Interviewer: This site on a serine kinase from Eubacteriales mixes exposed methionine and phenylalanine side chains with charged groups and open backbone. A binder has to cover the greasy parts without stranding the polar ones. Ours is a 93-residue minibinder.

The target sequence, possibly one domain of the kinase, is MVKKTVKINTMQEADRFNKICSRFDCDMDLARGKYYVDAKSIMGIFSLDLSETLELVADTDEEEKIEKMFADFIQK

The starting binder is SNITLGPLTPLEAKNVFRQLLNNPEDKEEFLGDKADKVRKNLPDWLEAIEKKKAGLYIVYDGDDIIGVALLDEEKPDGADIWLLALKKKYRNQ

Designer: Every structure and binding effect here comes from prediction, not laboratory measurement.

Interviewer: Binder V16, in the first helix, rests against target F46. I'm tempted to drop V16->Y from the panel. Would that mean missing a better binder?

Designer: No, drop it; predicted binding declines sharply. The model cannot place the binder with confidence. Valine is compact, and there is probably no room for a tyrosine ring against the target's phenylalanine.

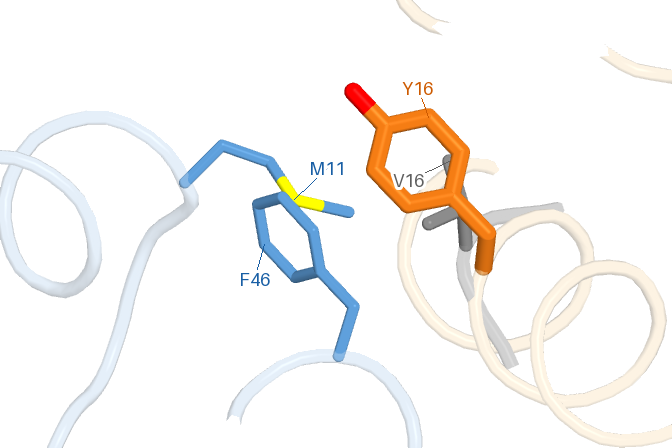
Binder V16->Y near target M11 and F46, with the old side chain gray, the new one orange and target residues blue. Dashes in these pictures mark polar contacts in a single prediction; the description keeps to bonds found in a majority of the models.

Interviewer: On the same helix, binder N15 hydrogen-bonds to the backbone of target F46 and S47. Rate N15->L as positive, negative or null for affinity.

Designer: Strongly negative, by prediction, and no reliable complex emerges. Leucine is similar in size but cannot hydrogen-bond through its side chain, so it presumably leaves those backbone groups without a partner.

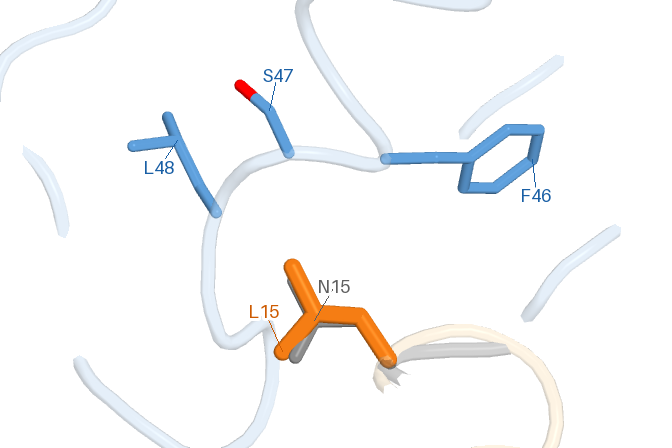
Binder N15->L, overlaid on the parent's pose, with target F46, S47 and L48.

Interviewer: Binder E12, also in the first helix, lies against target M43, F46 and S47. If you tried E12->W, what outcome would you anticipate?

Designer: A steep decline in predicted binding, with the binder's placement left uncertain. The patch is largely hydrophobic, but tryptophan's rigid double ring may simply be too big for it.

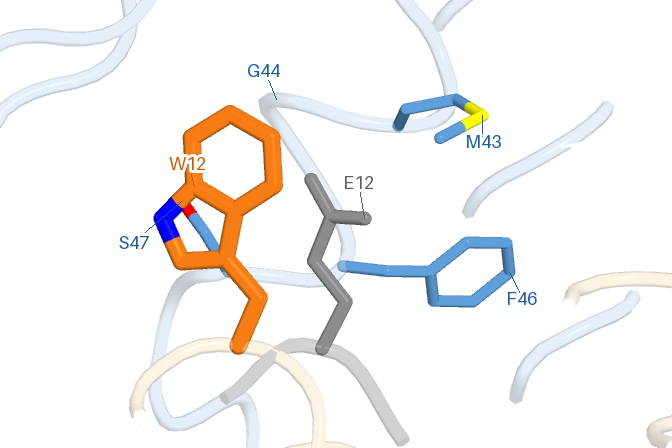
Binder E12->W with target M43, G44, F46 and S47.

Interviewer: Further along that helix, binder R18 only grazes target D49. Is R18->D worse at binding than the parent sequence?

Designer: Yes, it is predicted to be worse. The aspartate makes no consistent contact with the target. Charges act at a distance, so the mutation may turn a loose attraction to D49 into repulsion.

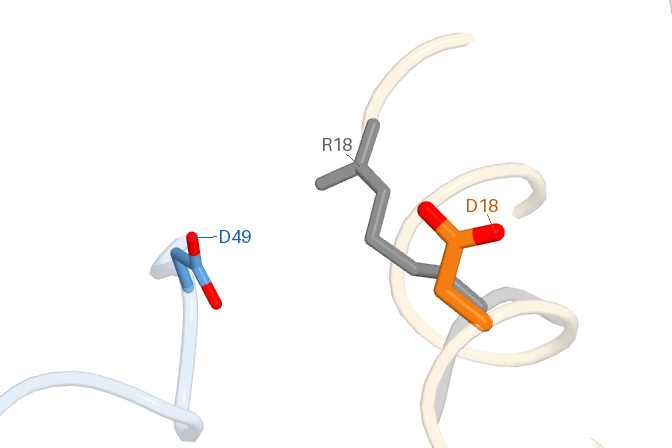
Binder R18->D with target D49.

Interviewer: Its neighbour, binder Q19, hydrogen-bonds to the backbone of target N9 and leans on M11. Would Q19->S be a stronger or a weaker candidate?

Designer: Much weaker, the prediction suggests, with no trustworthy binding arrangement. Serine is still polar, but probably too short to reach that backbone or cover the methionine.

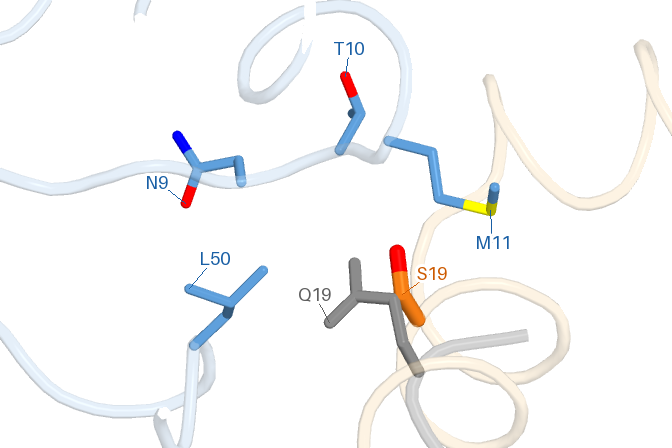
Binder Q19->S with target N9, T10, M11 and L50.

Interviewer: In the second helix, binder E25 sits against target T10. Would you expect E25->D to destabilise the complex?

Designer: No, predicted stability stays about the same. Aspartate keeps the charge but only brushes T10, which suggests that this packing contributes little. With no clear gain, the parent sequence still stands as it began.

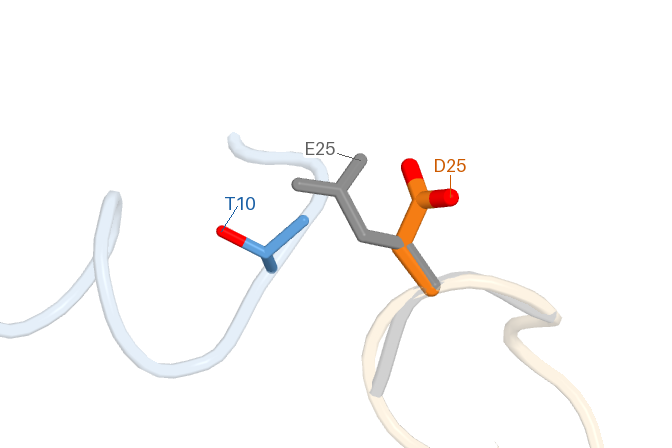
Binder E25->D with target T10.

Interviewer: Back to binder E12, over target M43, F46 and S47. If I leave E12->L off the panel, do I miss a better binder?

Designer: Yes, keep it; it is predicted to bind better, and it becomes the parent sequence. Leucine touches the same target residues. Elsewhere, binder Q19 picks up target L50, while binder I58 loses contact with F46. Burying a carboxylate costs it its water, so leucine likely covers this patch more cheaply, without tryptophan's bulk.

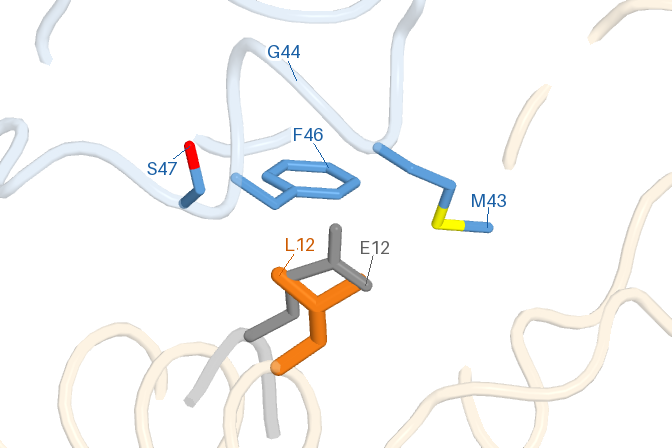
Binder E12->L with target M43, G44, F46 and S47.

Interviewer: Binder Q19 now touches target M11 and L50 while bonding to the N9 backbone. Is Q19->F positive, negative or null for affinity?

Designer: Heavily negative in the model, which finds no convincing fit. The hydrophobic neighbours might suit a ring, but phenylalanine cannot make the hydrogen bond and may crowd them too.

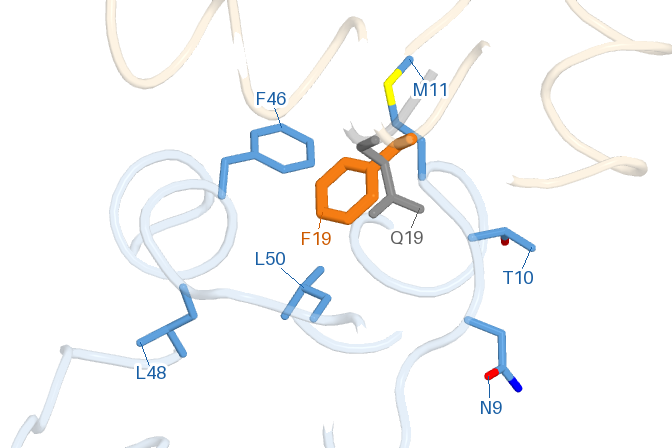
Binder Q19->F with target N9, T10, M11, F46, L48 and L50.

Interviewer: Binder L8, in the loop before the first helix, contacts target M43. What would you anticipate from L8->W?

Designer: A decline in predicted binding. Tryptophan reaches both M43 and F46, and binder L20 gains contact with target M11. However, binder L12 loses F46 and binder Q19 loses M11. The large ring seems to gain its contacts by disturbing more useful ones, so we keep leucine.

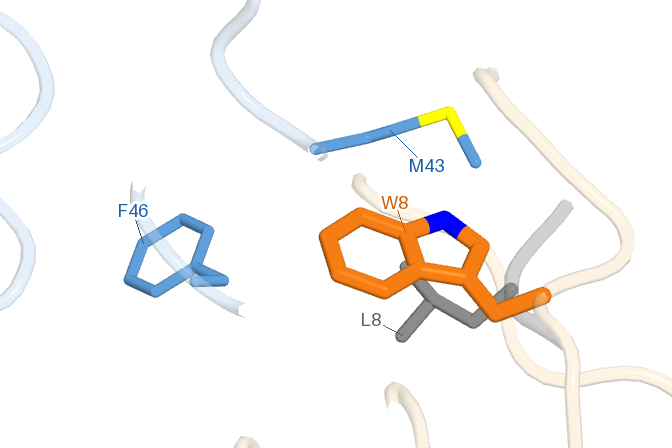
Binder L8->W with target M43 and F46.

Interviewer: Take binder Q19 again, with its bond to the target N9 backbone and its packing against M11 and L50. Is Q19->E worse than the parent sequence?

Designer: Yes, far worse by prediction, and the complex is no longer confidently modelled. Glutamate has nearly the same shape, but it is charged and lacks the amide's hydrogen-bond donor. Together with serine and phenylalanine, it suggests that this position needs both glutamine's reach and its neutral amide.

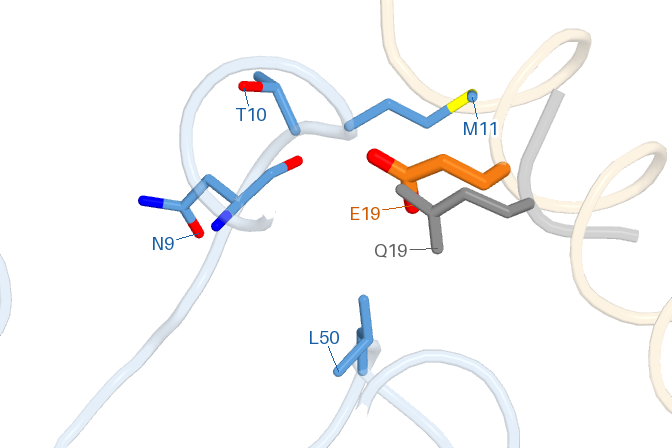
Binder Q19->E with target N9, T10, M11 and L50.

Interviewer: Binder D26, in the second helix, nestles against target T10 and M11 and hydrogen-bonds to the M11 backbone. Is D26->E a stronger or a weaker candidate?

Designer: A much weaker one, according to the model, with no dependable placement. The charge is unchanged, so geometry is the likely cause. An extra methylene could carry the carboxylate past the backbone NH that aspartate appears to meet.

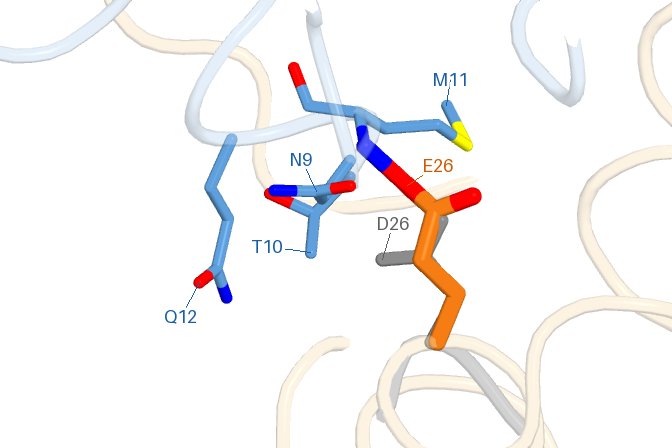
Binder D26->E with target N9, T10, M11 and Q12.

Interviewer: In the third strand, binder I65 hydrogen-bonds through its backbone to target D15 and packs against D15, I42 and F46. Would I65->R destabilise the complex?

Designer: Yes, severely, by prediction; the binder finds no convincing place to sit. Arginine could in principle pair with D15, but it probably forces a long, charged side chain into a space better suited to hydrocarbon.

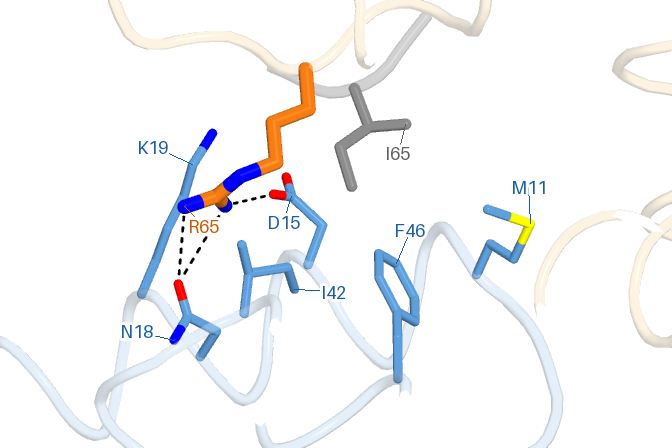
Binder I65->R with target M11, D15, N18, K19, I42 and F46.

Interviewer: Binder L20, in the first helix, makes only glancing contact with target M11. Would dropping L20->Y cost me a better binder?

Designer: No, drop it; predicted binding falls a long way. Yet tyrosine does pack against M11, and binder I58 regains target F46. The contacts don't explain this result.

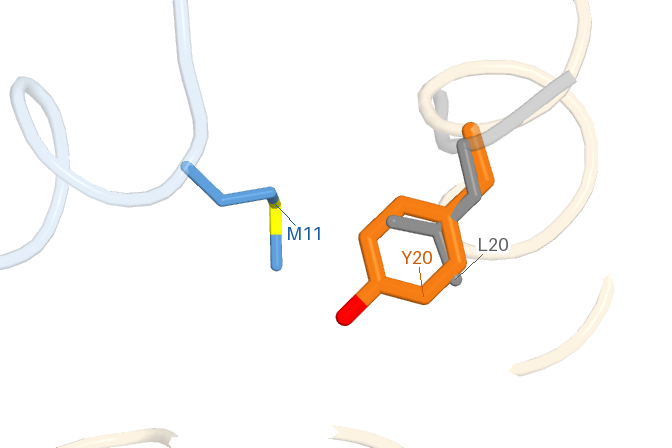
Binder L20->Y with target M11.

Interviewer: Binder L12 covers target M43, F46 and S47. How would you rate L12->I for affinity?

Designer: Positive, the prediction says, and this becomes the parent sequence. Isoleucine touches the same target residues, so the contacts alone don't account for the gain. It branches closer to the backbone than leucine does, which may fit the surface more snugly.

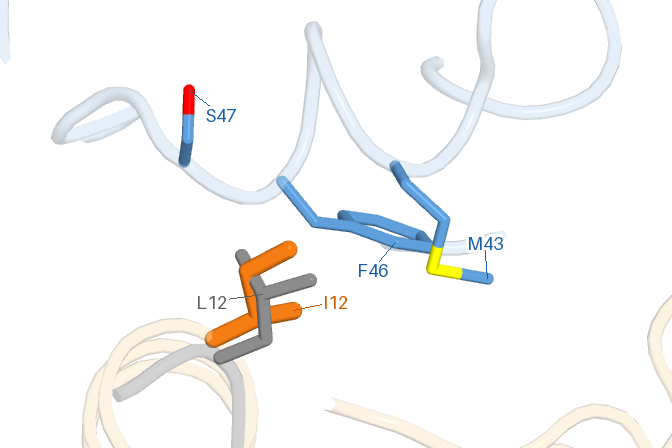
Binder L12->I with target M43, F46 and S47.

Interviewer: Binder I65 still has its backbone bond to target D15 and its packing with D15, I42 and F46. What do you anticipate from I65->L?

Designer: An improvement in predicted binding, so we carry it forward in the parent sequence. Leucine keeps the backbone bond and the packing with D15 and F46, but gives up I42. Meanwhile, binder L5 gains target M43, and binder I58 returns to F46. Moving the branch outward may let the binder's strands settle better against the target while keeping this spot nonpolar.

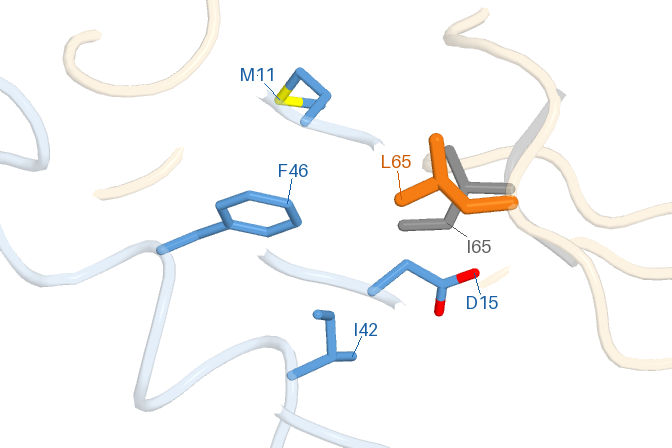
Binder I65->L with target M11, D15, I42 and F46.

Interviewer: Binder D26 continues to touch target T10 and M11 and bond to the M11 backbone. Is D26->K worse than the parent sequence?

Designer: Yes, it is predicted to be much worse, with no credible binding arrangement. Lysine is longer, carries the opposite charge and cannot accept a hydrogen bond from a backbone NH, so it presumably loses that anchor.

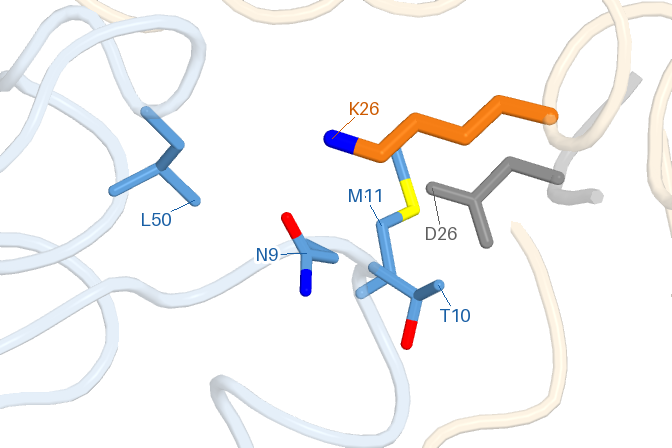
Binder D26->K with target N9, T10, M11 and L50.

Interviewer: With that same binder D26 against target T10 and M11, would D26->E be stronger or weaker now that the parent sequence carries I12 and L65?

Designer: Again far weaker in prediction, and again without a reliable complex. The gains elsewhere do not rescue it, which supports the idea that length matters here as well as chemistry.

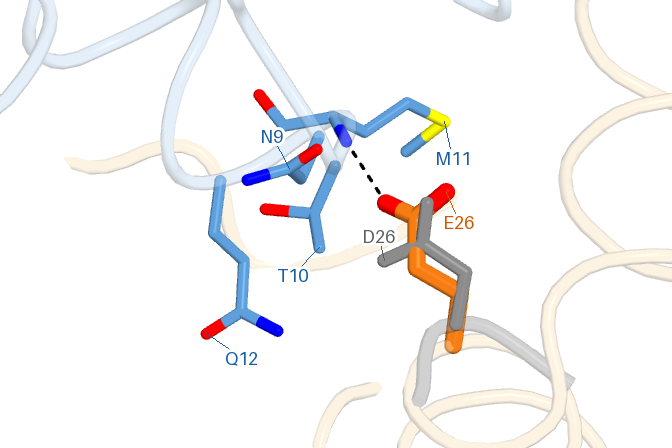
Binder D26->E in the I12 and L65 background, with target N9, T10, M11 and Q12.

Interviewer: Binder L65 lies against target D15 and F46, with its backbone bonded to D15. Would you expect L65->P to destabilise the complex?

Designer: Yes, greatly, according to the model, which cannot settle on a placement. Proline has no backbone NH to offer D15, and its ring tends to distort strands. Either could explain the loss.

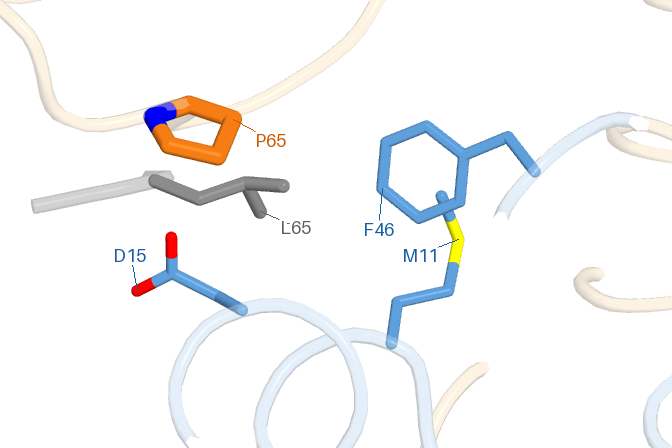
Binder L65->P with target M11, D15 and F46.

Interviewer: Which design comes out best overall?

Designer: The one carrying E12->I/I65->L, with position 12 reached by way of leucine. It has a confidently modelled interface and is predicted to bind far better than the start.

Its sequence is SNITLGPLTPLIAKNVFRQLLNNPEDKEEFLGDKADKVRKNLPDWLEAIEKKKAGLYIVYDGDDLIGVALLDEEKPDGADIWLLALKKKYRNQ

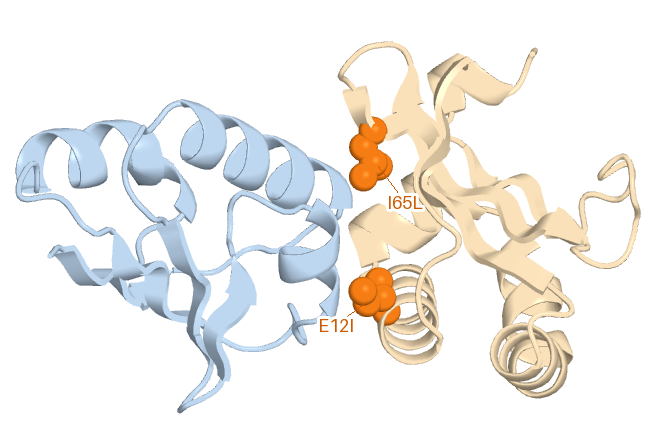
The whole final complex, with the target pale blue, the binder pale orange and side chains that differ from the start as orange spheres.

Interviewer: So what does this target want from a binder?

Designer: The predictions favor modestly sized aliphatic side chains around target M43 and F46. On the binder, that means isoleucine at 12, valine at 16 and leucine at 8 and 65, with the backbone at 65 free to bond to target D15. Binder L5 and I58 add to that patch, F30 covers target M11, and D63 and D64 form salt bridges with target K19, though none of these is tested by mutation.

They also favor closely matched polar partners for the target's backbone. Binder N15 serves target F46 and S47, binder Q19 serves N9, and binder D26 serves M11. At the edge, binder position 25 accepts either acid, while 18 does better with arginine than aspartate.

What the predictions disfavor is large aromatic rings at binder positions 8, 12, 16, 19 and 20, arginine or proline at 65, and changes to the length or hydrogen-bonding chemistry of those polar anchors, even ones that look conservative.